# Tuning an antibody Fv against TerB

Our target is the tellurite resistance protein TerB from Gammaproteobacteria.

Target sequence: MFLNLLPKKERQYFLNLARYAMGLNGECKSEELEIYHSFVHECDLHGYQAKTGNKPVAESIDALAAGEIGQRKAVMIELCGILLADSAICANERAFIDRLTEAFGLEAFEVRRIERWVAAMNDLVAEGYRMVEA

Starting Fv, with VH and VL each numbered sequentially: VH: QVQLQQPGAELVKPGTSMKLSCKASGYTFTDYLMHWVKQRPGQGLEWIGMIDPFDGTTKYNENFKSKATLTVDKSSSTAYMQFSSLTSEDSAVYYCVRLAFFLRYEPIATAYWGQGTTLTVSS VL: DIVLTQSPASLAVSLGQRATISCRASESLEKIYGNLLHWYQQKPGQPPKLLIFRASNLESGIPVRFSGSGSRTDFTLTINPVEADDVATYYCHQSYNDLHTFGSGTKLEIK

This is the structural model for those sequences.
């Protein structure tokens, strides 16, 4: 949705974080694997091998945190989209959001707004499908 | 052009192990999940499981966990299904499928089926 | 396991008429991405072919006379008008969770 705001190198860092985030609630679900591969297509990074070890993840956070505020918010929006897909946020996922909030220099109220917006967007999309399918 | 190449037929004896292959071409192998589906003659479709070629993550139908093991070889762009201890009930056509529904709000999907391998387990 | 119940098991329809195939799921298939229910056509000796994905989206290259509808637990594949080339078996498939399942199939014939 907003990944076109990122330069290509920053899209690689985003994919590292996206793949890492998908395992935080335990076993990675098939739905999450599908979402990850959809991000690969949106980023135009076919064949990119996401790096999810602790060091590459930390480097990815640092690199994205150096971006402009709009880019940092775009990353947060897209990652929240992954984490809110199953509705429940586990302790590990909350900790990851908090880590990004601090590293990106975002205020808690800004991140709460992003979370609410993602949830509302999901509801509107679902309603749209119900309207065209009725 | 996307192709999934499977051997047309395999004839094996009960109690043996074997590995069915699915060689992918025409796309980036690690970008898509690979699924496996069983179909007995004149019967419906059974989902066996899937594998993500990116890191080897698998999901299995519980009925097949003790029967089949899914693997990939990234360097040859080949997916494999290995059987343990074949019986006559394993006689079926086995398909590999590159299947993606792109679970974002944009409605995009792809589905490419191999031609299937007819496995016959006969004494 | 999510059980998909297709009806009817077989259907005979005159050329040019409407065919309607039902798939009922034992649980809701609804996600924020729509309903994770898909329809396939299979002709003898061929692999299945995707027709409709996520309940109502027509796959590229599939004629507009194929359509899908429904939500949550009740889904319908409609073929209108039926042509001779449509003689096949039709399957629904859910990808809602980690354990994918298929319906038992509906055989379409021309009467």
């Amino acid at each position: 949705m907003f990944l076109n705001l990122l330069p290509k190198k920053e899209r690689q860092y985003f994919l590292n974080l996206a793949r890492y985030a998908m395992g935080l609630n335990g076993e990675c679900k098939s739905e999450e694997l599908e979402i990850y591969h959809s991000f690969v297509h949106e980023c135009d990074l076919h064949g990119y091998q996401a790096k999810t070890g602790n060091k590459p993840v930390a480097e990815s956070i640092d690199a994205l945190a150096a971006g402009e505020i709009g880019q940092r918010k775009a990353v947060m929006i897209e990652l929240c989209g992954i984490l809110l897909a199953d509705s429940a946020i586990c302790a590990n996922e909350r900790a990851f959001i908090d880590r990004l909030t601090e590293a990106f220099g975002l205020e808690a109220f800004e991140v709460r707004r992003i979370e609410r917006w993602v949830a509302a967007m999901n509801d509107l999309v679902a309603e749209g499908y119900r309207m065209v399918e009725a | 052009q996307v192709q999934l190449q499977q051997p047309g037929a395999e004839l094996v004896k009960p109690g043996t192990s074997m590995k069915l292959s699915c060689k992918a071409s025409g796309y980036t192998f690690t970008d898509y999940l690979m699924h496996w589906v069983k179909q007995r003659p004149g019967q419906g479709l059974e989902w066996i499981g899937m594998i993500d070629p990116f890191d080897g993550t698998t999901k299995y139908n519980e009925n097949f966990k003790s029967k089949a093991t899914l693997t990939v070889d990234k360097s040859s762009s080949t997916a494999y299904m290995q059987f343990s201890s074949l019986t006559s009930e394993d006689s079926a056509v086995y398909y590999c499928v590159r299947l993606a529904f792109f679970l974002r709000y944009e409605p995009i999907a792809t589905a490419y089926w191999g031609q299937g391998t007819t496995l016959t387990v006969s004494s | 396991d999510i059980v998909l119940t297709q009806s009817p098991a077989s259907l005979a329809v005159s050329l040019g008429q409407r065919a309607t195939i039902s798939c009922r799921a034992s649980e809701s298939l609804e996600k924020i991405y729509g309903n994770l229910l898909h329809w396939y056509q299979q002709k003898p000796g061929q692999p299945p072919k995707l027709l409709i994905f996520r309940a109502s989206n027509l796959e590229s290259g599939i004629p507009v006379r194929f359509s899908g509808s429904g939500s949550r637990t009740d889904f319908t594949l409609t073929i209108n008008p039926v042509e001779a080339d449509d003689v096949a078996t039709y399957y629904c498939h859910q990808s809602y969770n980690d354990l994918h399942t298929f319906g038992s199939g509906t055989k379409l014939e021309i009467k």

Structures and binding effects alike are computed, not measured, and may be mistaken.

## 1. VL D98P

We begin in CDR-L3 with D98P, a large predicted loss. VL Asp98 hydrogen-bonds to the side chain and backbone of target Ser30, despite lying near the like-charged Glu27. Proline has no polar side chain and constrains the loop, which may be the problem, but its modelled pose is too uncertain to tell us. The starting Fv remains the current lead.

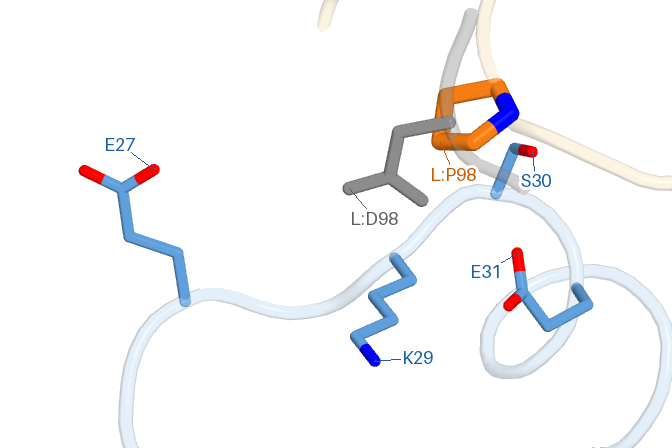
VL D98P beside target Glu27, Lys29, Ser30 and Glu31, with the old side chain gray, the new one orange and target residues blue. Only one of the repeated predictions is pictured each time, with dashes for its possible hydrogen bonds; a bond that most other predictions lack is treated as absent in the text.

## 2. VL L36R and L99S

Pairing L36R in CDR-L1 with L99S in CDR-L3 is predicted to stabilize the complex. Neither leucine holds a steady contact, nor does the new serine, but VL Arg36 forms a salt bridge with target Glu31. Nearby, VL Ile32 and Tyr33 gain packing against target Val125. The charge pair is a plausible cause, though we cannot separate the mutations. This candidate becomes the current lead.

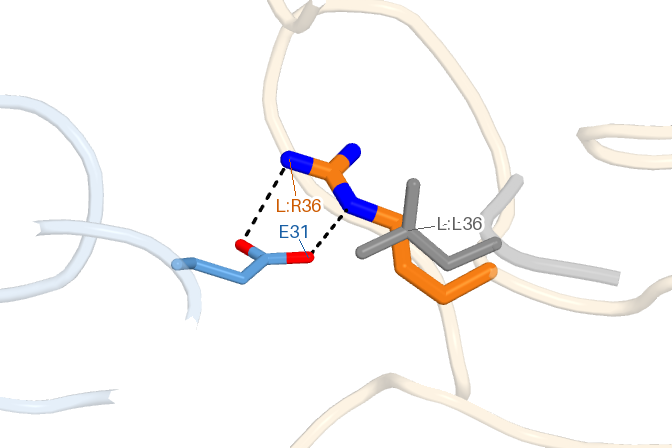
VL L36R with target Glu31.

## 3. VH T30S and F54R

Next come T30S in CDR-H1 and F54R in CDR-H2, together expected to hurt. VH Thr30 only grazes the target, whereas VH Phe54 rests against target Arg19, Gln49 and Ala50. Its replacement hydrogen-bonds to the Ala50 backbone but puts a positive charge beside Arg19. That repulsion may explain the loss, and we keep neither mutation.

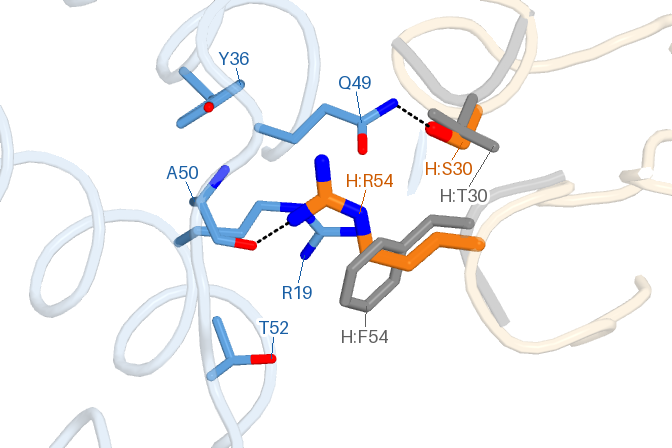
VH F54R and T30S with target Arg19, Tyr36, Gln49, Ala50 and Thr52, the old binder overlaid on the new pose.

## 4. VH D52S and VL D98H

Combining VH D52S with VL D98H gives a large predicted loss. In CDR-H2, serine gives up the aspartate's salt bridge to target Arg19 and hydrogen bond to His37. VL His98 keeps the bonds to target Ser30 and adds one to Asp86. The contacts cast suspicion on D52S, although either mutation could contribute. Both are dropped.

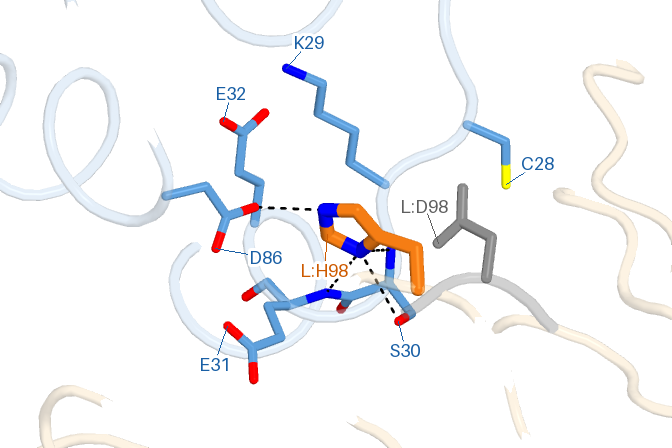
VL D98H among target Cys28, Lys29, Ser30, Glu31, Glu32 and Asp86.

## 5. VL Y33F and N97Q

With Y33F in CDR-L1 and N97Q in CDR-L3, predicted binding is essentially unchanged. Without its hydroxyl, the ring still meets target Val125 but leaves Tyr129. Either amide at VL position 97 merely brushes target Ser30. The current lead stands.

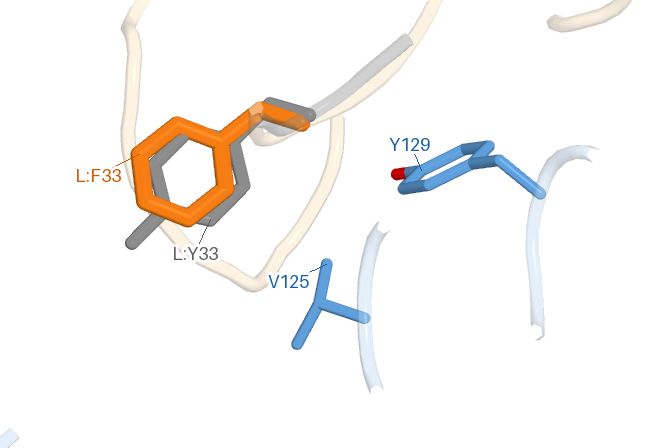
VL Y33F with target Val125 and Tyr129.

## 6. VH T57D

On its own, T57D in CDR-H2 is predicted to destabilize the complex. Threonine lies against target Leu33, and aspartate trades that contact for a salt bridge with Lys29. Perhaps the new pair cannot repay the lost packing and the cost of stripping water from a charge. We keep threonine.

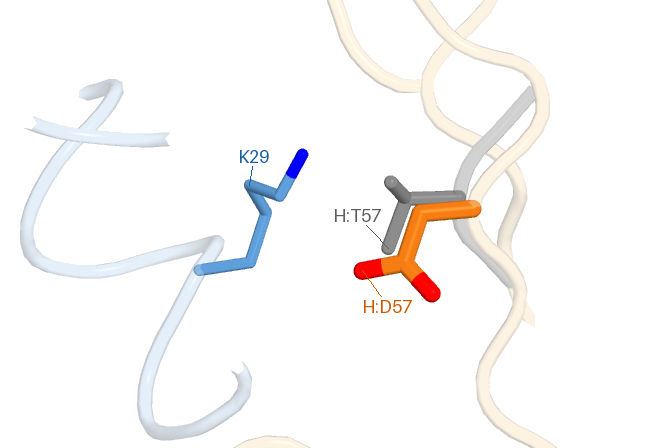
VH T57D with target Lys29, the old binder overlaid on the new pose.

## 7. VH T30A

Back in CDR-H1, T30A makes no appreciable predicted difference. Threonine skims target His37, Gly47 and Gln49, and alanine skims only His37. This tolerance suggests that F54R is the costlier half of candidate 3. The current lead is unchanged.

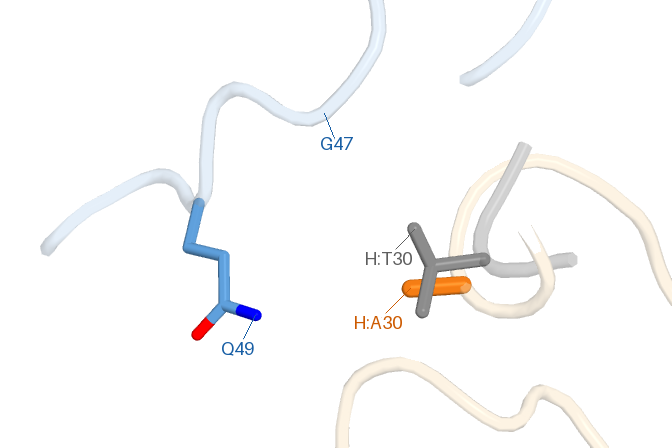
VH T30A with target Gly47 and Gln49.

## 8. VH P107A

The CDR-H3 mutation P107A comes out neutral in the prediction. Neither residue steadily engages the target, and new packing between VH Leu103 and target Ile35 brings no evident benefit. Proline stays.

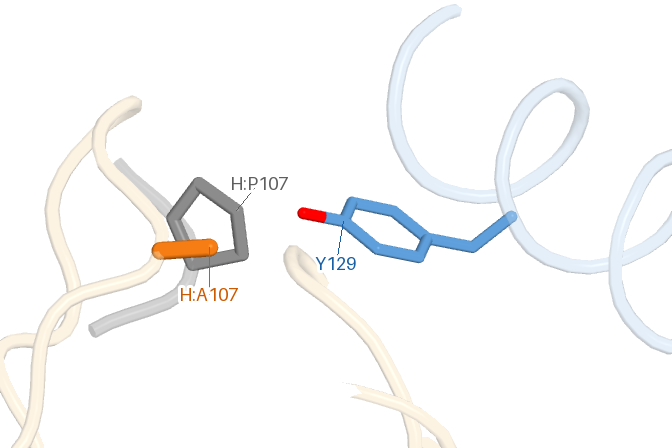
VH P107A with target Tyr129.

## 9. VL D98R

Reversing a CDR-L3 charge with D98R is expected to hurt. Arginine forms salt bridges with target Glu27, Glu32 and Asp86, yet the hydrogen bonds to Ser30 disappear, and VH Asp31 loses its hold on target His46 and Gly47. Accommodating the longer side chain may disturb the wider fit, so complementary charge alone is no guarantee. We retain aspartate.

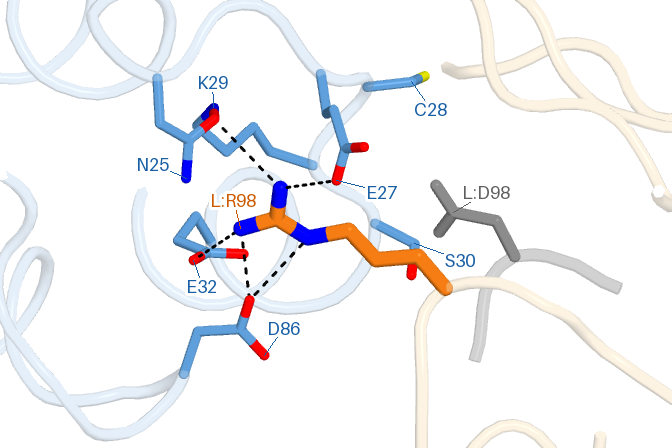
VL D98R among target Asn25, Glu27, Cys28, Lys29, Ser30, Glu32 and Asp86.

## 10. VL E30D and A55Y

Together, E30D in CDR-L1 and A55Y in CDR-L2 are predicted to destabilize the complex severely. The shorter acid still pairs with target Arg130, and tyrosine adds packing and a backbone hydrogen bond at target Tyr129. Elsewhere, however, VL Lys31 loses its salt bridge to target Glu31, and VH Leu33 and Met50 lose packing. The bulky ring or the shortened acid may strain the interface. Neither goes forward.

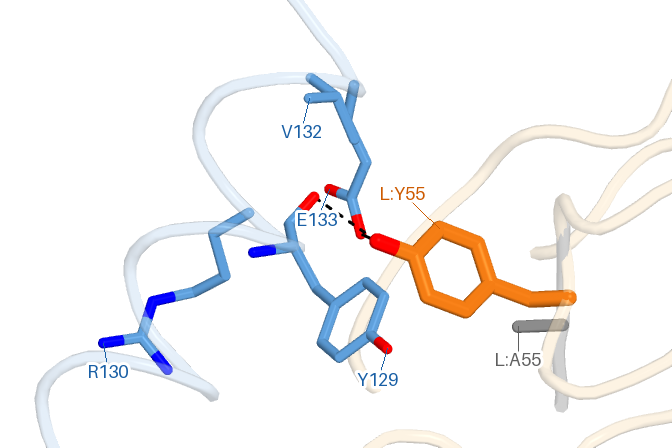
VL A55Y with target Tyr129, Arg130, Val132 and Glu133.

## 11. VH L103I and E106Q

Two CDR-H3 mutations, L103I and E106Q, bring a predicted gain. In the current lead, VH Leu103 has no steady contact, while isoleucine settles against target Glu31 and Glu34. VH position 106 makes no lasting contact either way, though removing a negative charge might suit this acidic surface. Shape, charge or both could be responsible, and this candidate becomes the current lead.

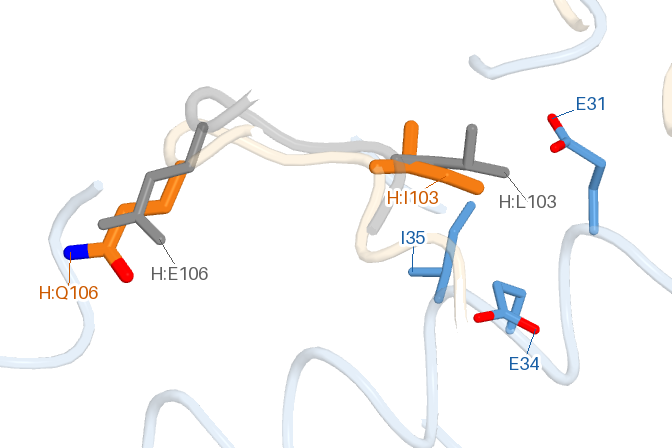
VH L103I and E106Q with target Glu31, Glu34 and Ile35.

## 12. VH F101Y and R104Y

Staying in CDR-H3, F101Y with R104Y is a predicted loss. VH Arg104 forms salt bridges with target Glu42 and Glu78, which a neutral tyrosine cannot replace. VH position 101 also loses its backbone hydrogen bond to target Glu34. Either loss could matter, and we keep the current lead.

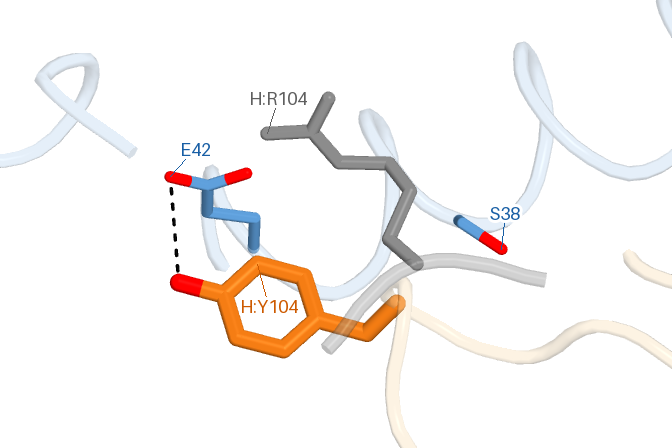
VH R104Y with target Ser38 and Glu42, the old binder overlaid on the new pose.

## 13. VH I103L and VL G34V

The reversion VH I103L, joined by VL G34V, is expected to hurt badly. Leucine gives up the packing against target Glu31 and Glu34, and the pose moves. In CDR-L1, valine has only glancing contact, as glycine does, but it may resist a loop shape that glycine allows. We cannot divide the blame, and we discard both.

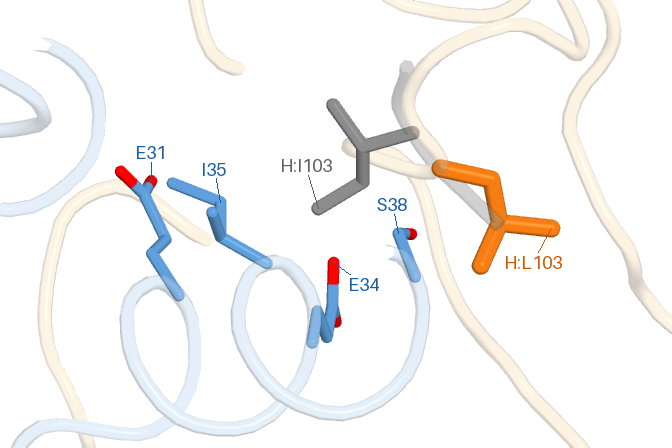
VH I103L with target Glu31, Glu34, Ile35 and Ser38.

## 14. VH T57D and F102H

Now T57D returns alongside F102H in CDR-H3, and the result is a predicted loss. Aspartate again exchanges target Leu33 for Lys29. As the pose shifts, VH His102 meets target His37 in place of phenylalanine's partners, Ser38 and His41. Because T57D is unfavorable alone, we learn little about F102H. The current lead holds.

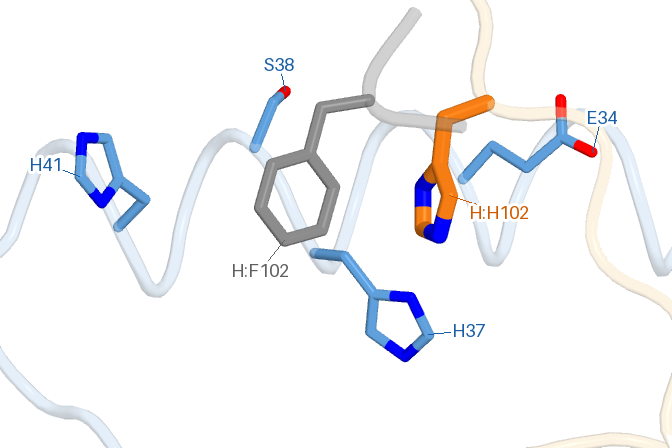
VH F102H with target Glu34, His37, Ser38 and His41.

## 15. VH D55N

Neutralizing a CDR-H2 acid with D55N is expected to help. Asparagine surrenders a salt bridge to target Arg19 and only brushes Arg19 and Gly23, so its own contacts do not explain the gain. The Fv repositions, however: the VH Thr30 backbone bonds to target Arg19, VH Leu33 reaches target Cys28, and VH Asp31 leaves target His46 to lean on His37. This arrangement may fit better overall, and we adopt it.

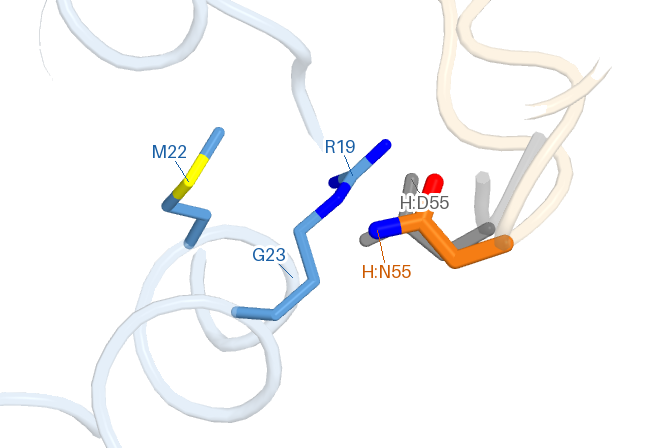
VH D55N with target Arg19, Met22 and Gly23, the old binder overlaid on the new pose.

## What TerB asks of a binder

Candidate 15 is the best overall, carrying VH D55N, L103I and E106Q with VL L36R and L99S. It shows a large predicted gain over the start and a confidently modelled interface.

Final sequence: VH: QVQLQQPGAELVKPGTSMKLSCKASGYTFTDYLMHWVKQRPGQGLEWIGMIDPFNGTTKYNENFKSKATLTVDKSSSTAYMQFSSLTSEDSAVYYCVRLAFFIRYQPIATAYWGQGTTLTVSS VL: DIVLTQSPASLAVSLGQRATISCRASESLEKIYGNRLHWYQQKPGQPPKLLIFRASNLESGIPVRFSGSGSRTDFTLTINPVEADDVATYYCHQSYNDSHTFGSGTKLEIK

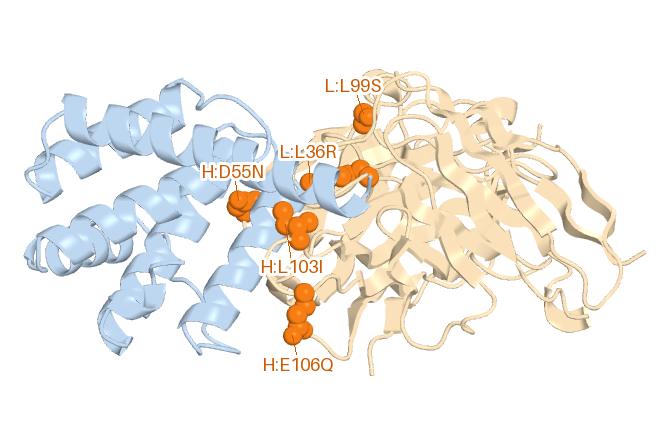
The whole final complex, with the target pale blue, the binder pale orange and side chains that differ from the start as orange spheres.

The predictions favor positive side chains facing the target's acids: VL Lys31, Arg36 and Arg54 around target Glu31, and VH Arg104 at target Glu78. In return, the acids VH Asp52 and VL Glu30 meet target Arg19 and Arg130, respectively, while VL Asp98 hydrogen-bonds to target Ser30. At VH position 55, a neutral amide is preferred to the acid.

For packing, the favored design places aromatic VH Phe54 against target Arg19, VH Phe102 against target His37, and branched VH Ile103 against target Ile35. VH Leu33, Met50 and Thr57 gather around target Cys28, while VL Ile32 and Tyr33 cover target Val125.

The predictions discourage replacing VL Asp98 or putting aspartate at VH position 57. With less certainty, because the mutations come in pairs, they also disfavor arginine at VH position 54, removing VH Asp52 or Arg104, and adding bulk at VL positions 34 and 55. Above all, they favor judging a new salt bridge by what happens to the rest of the interface.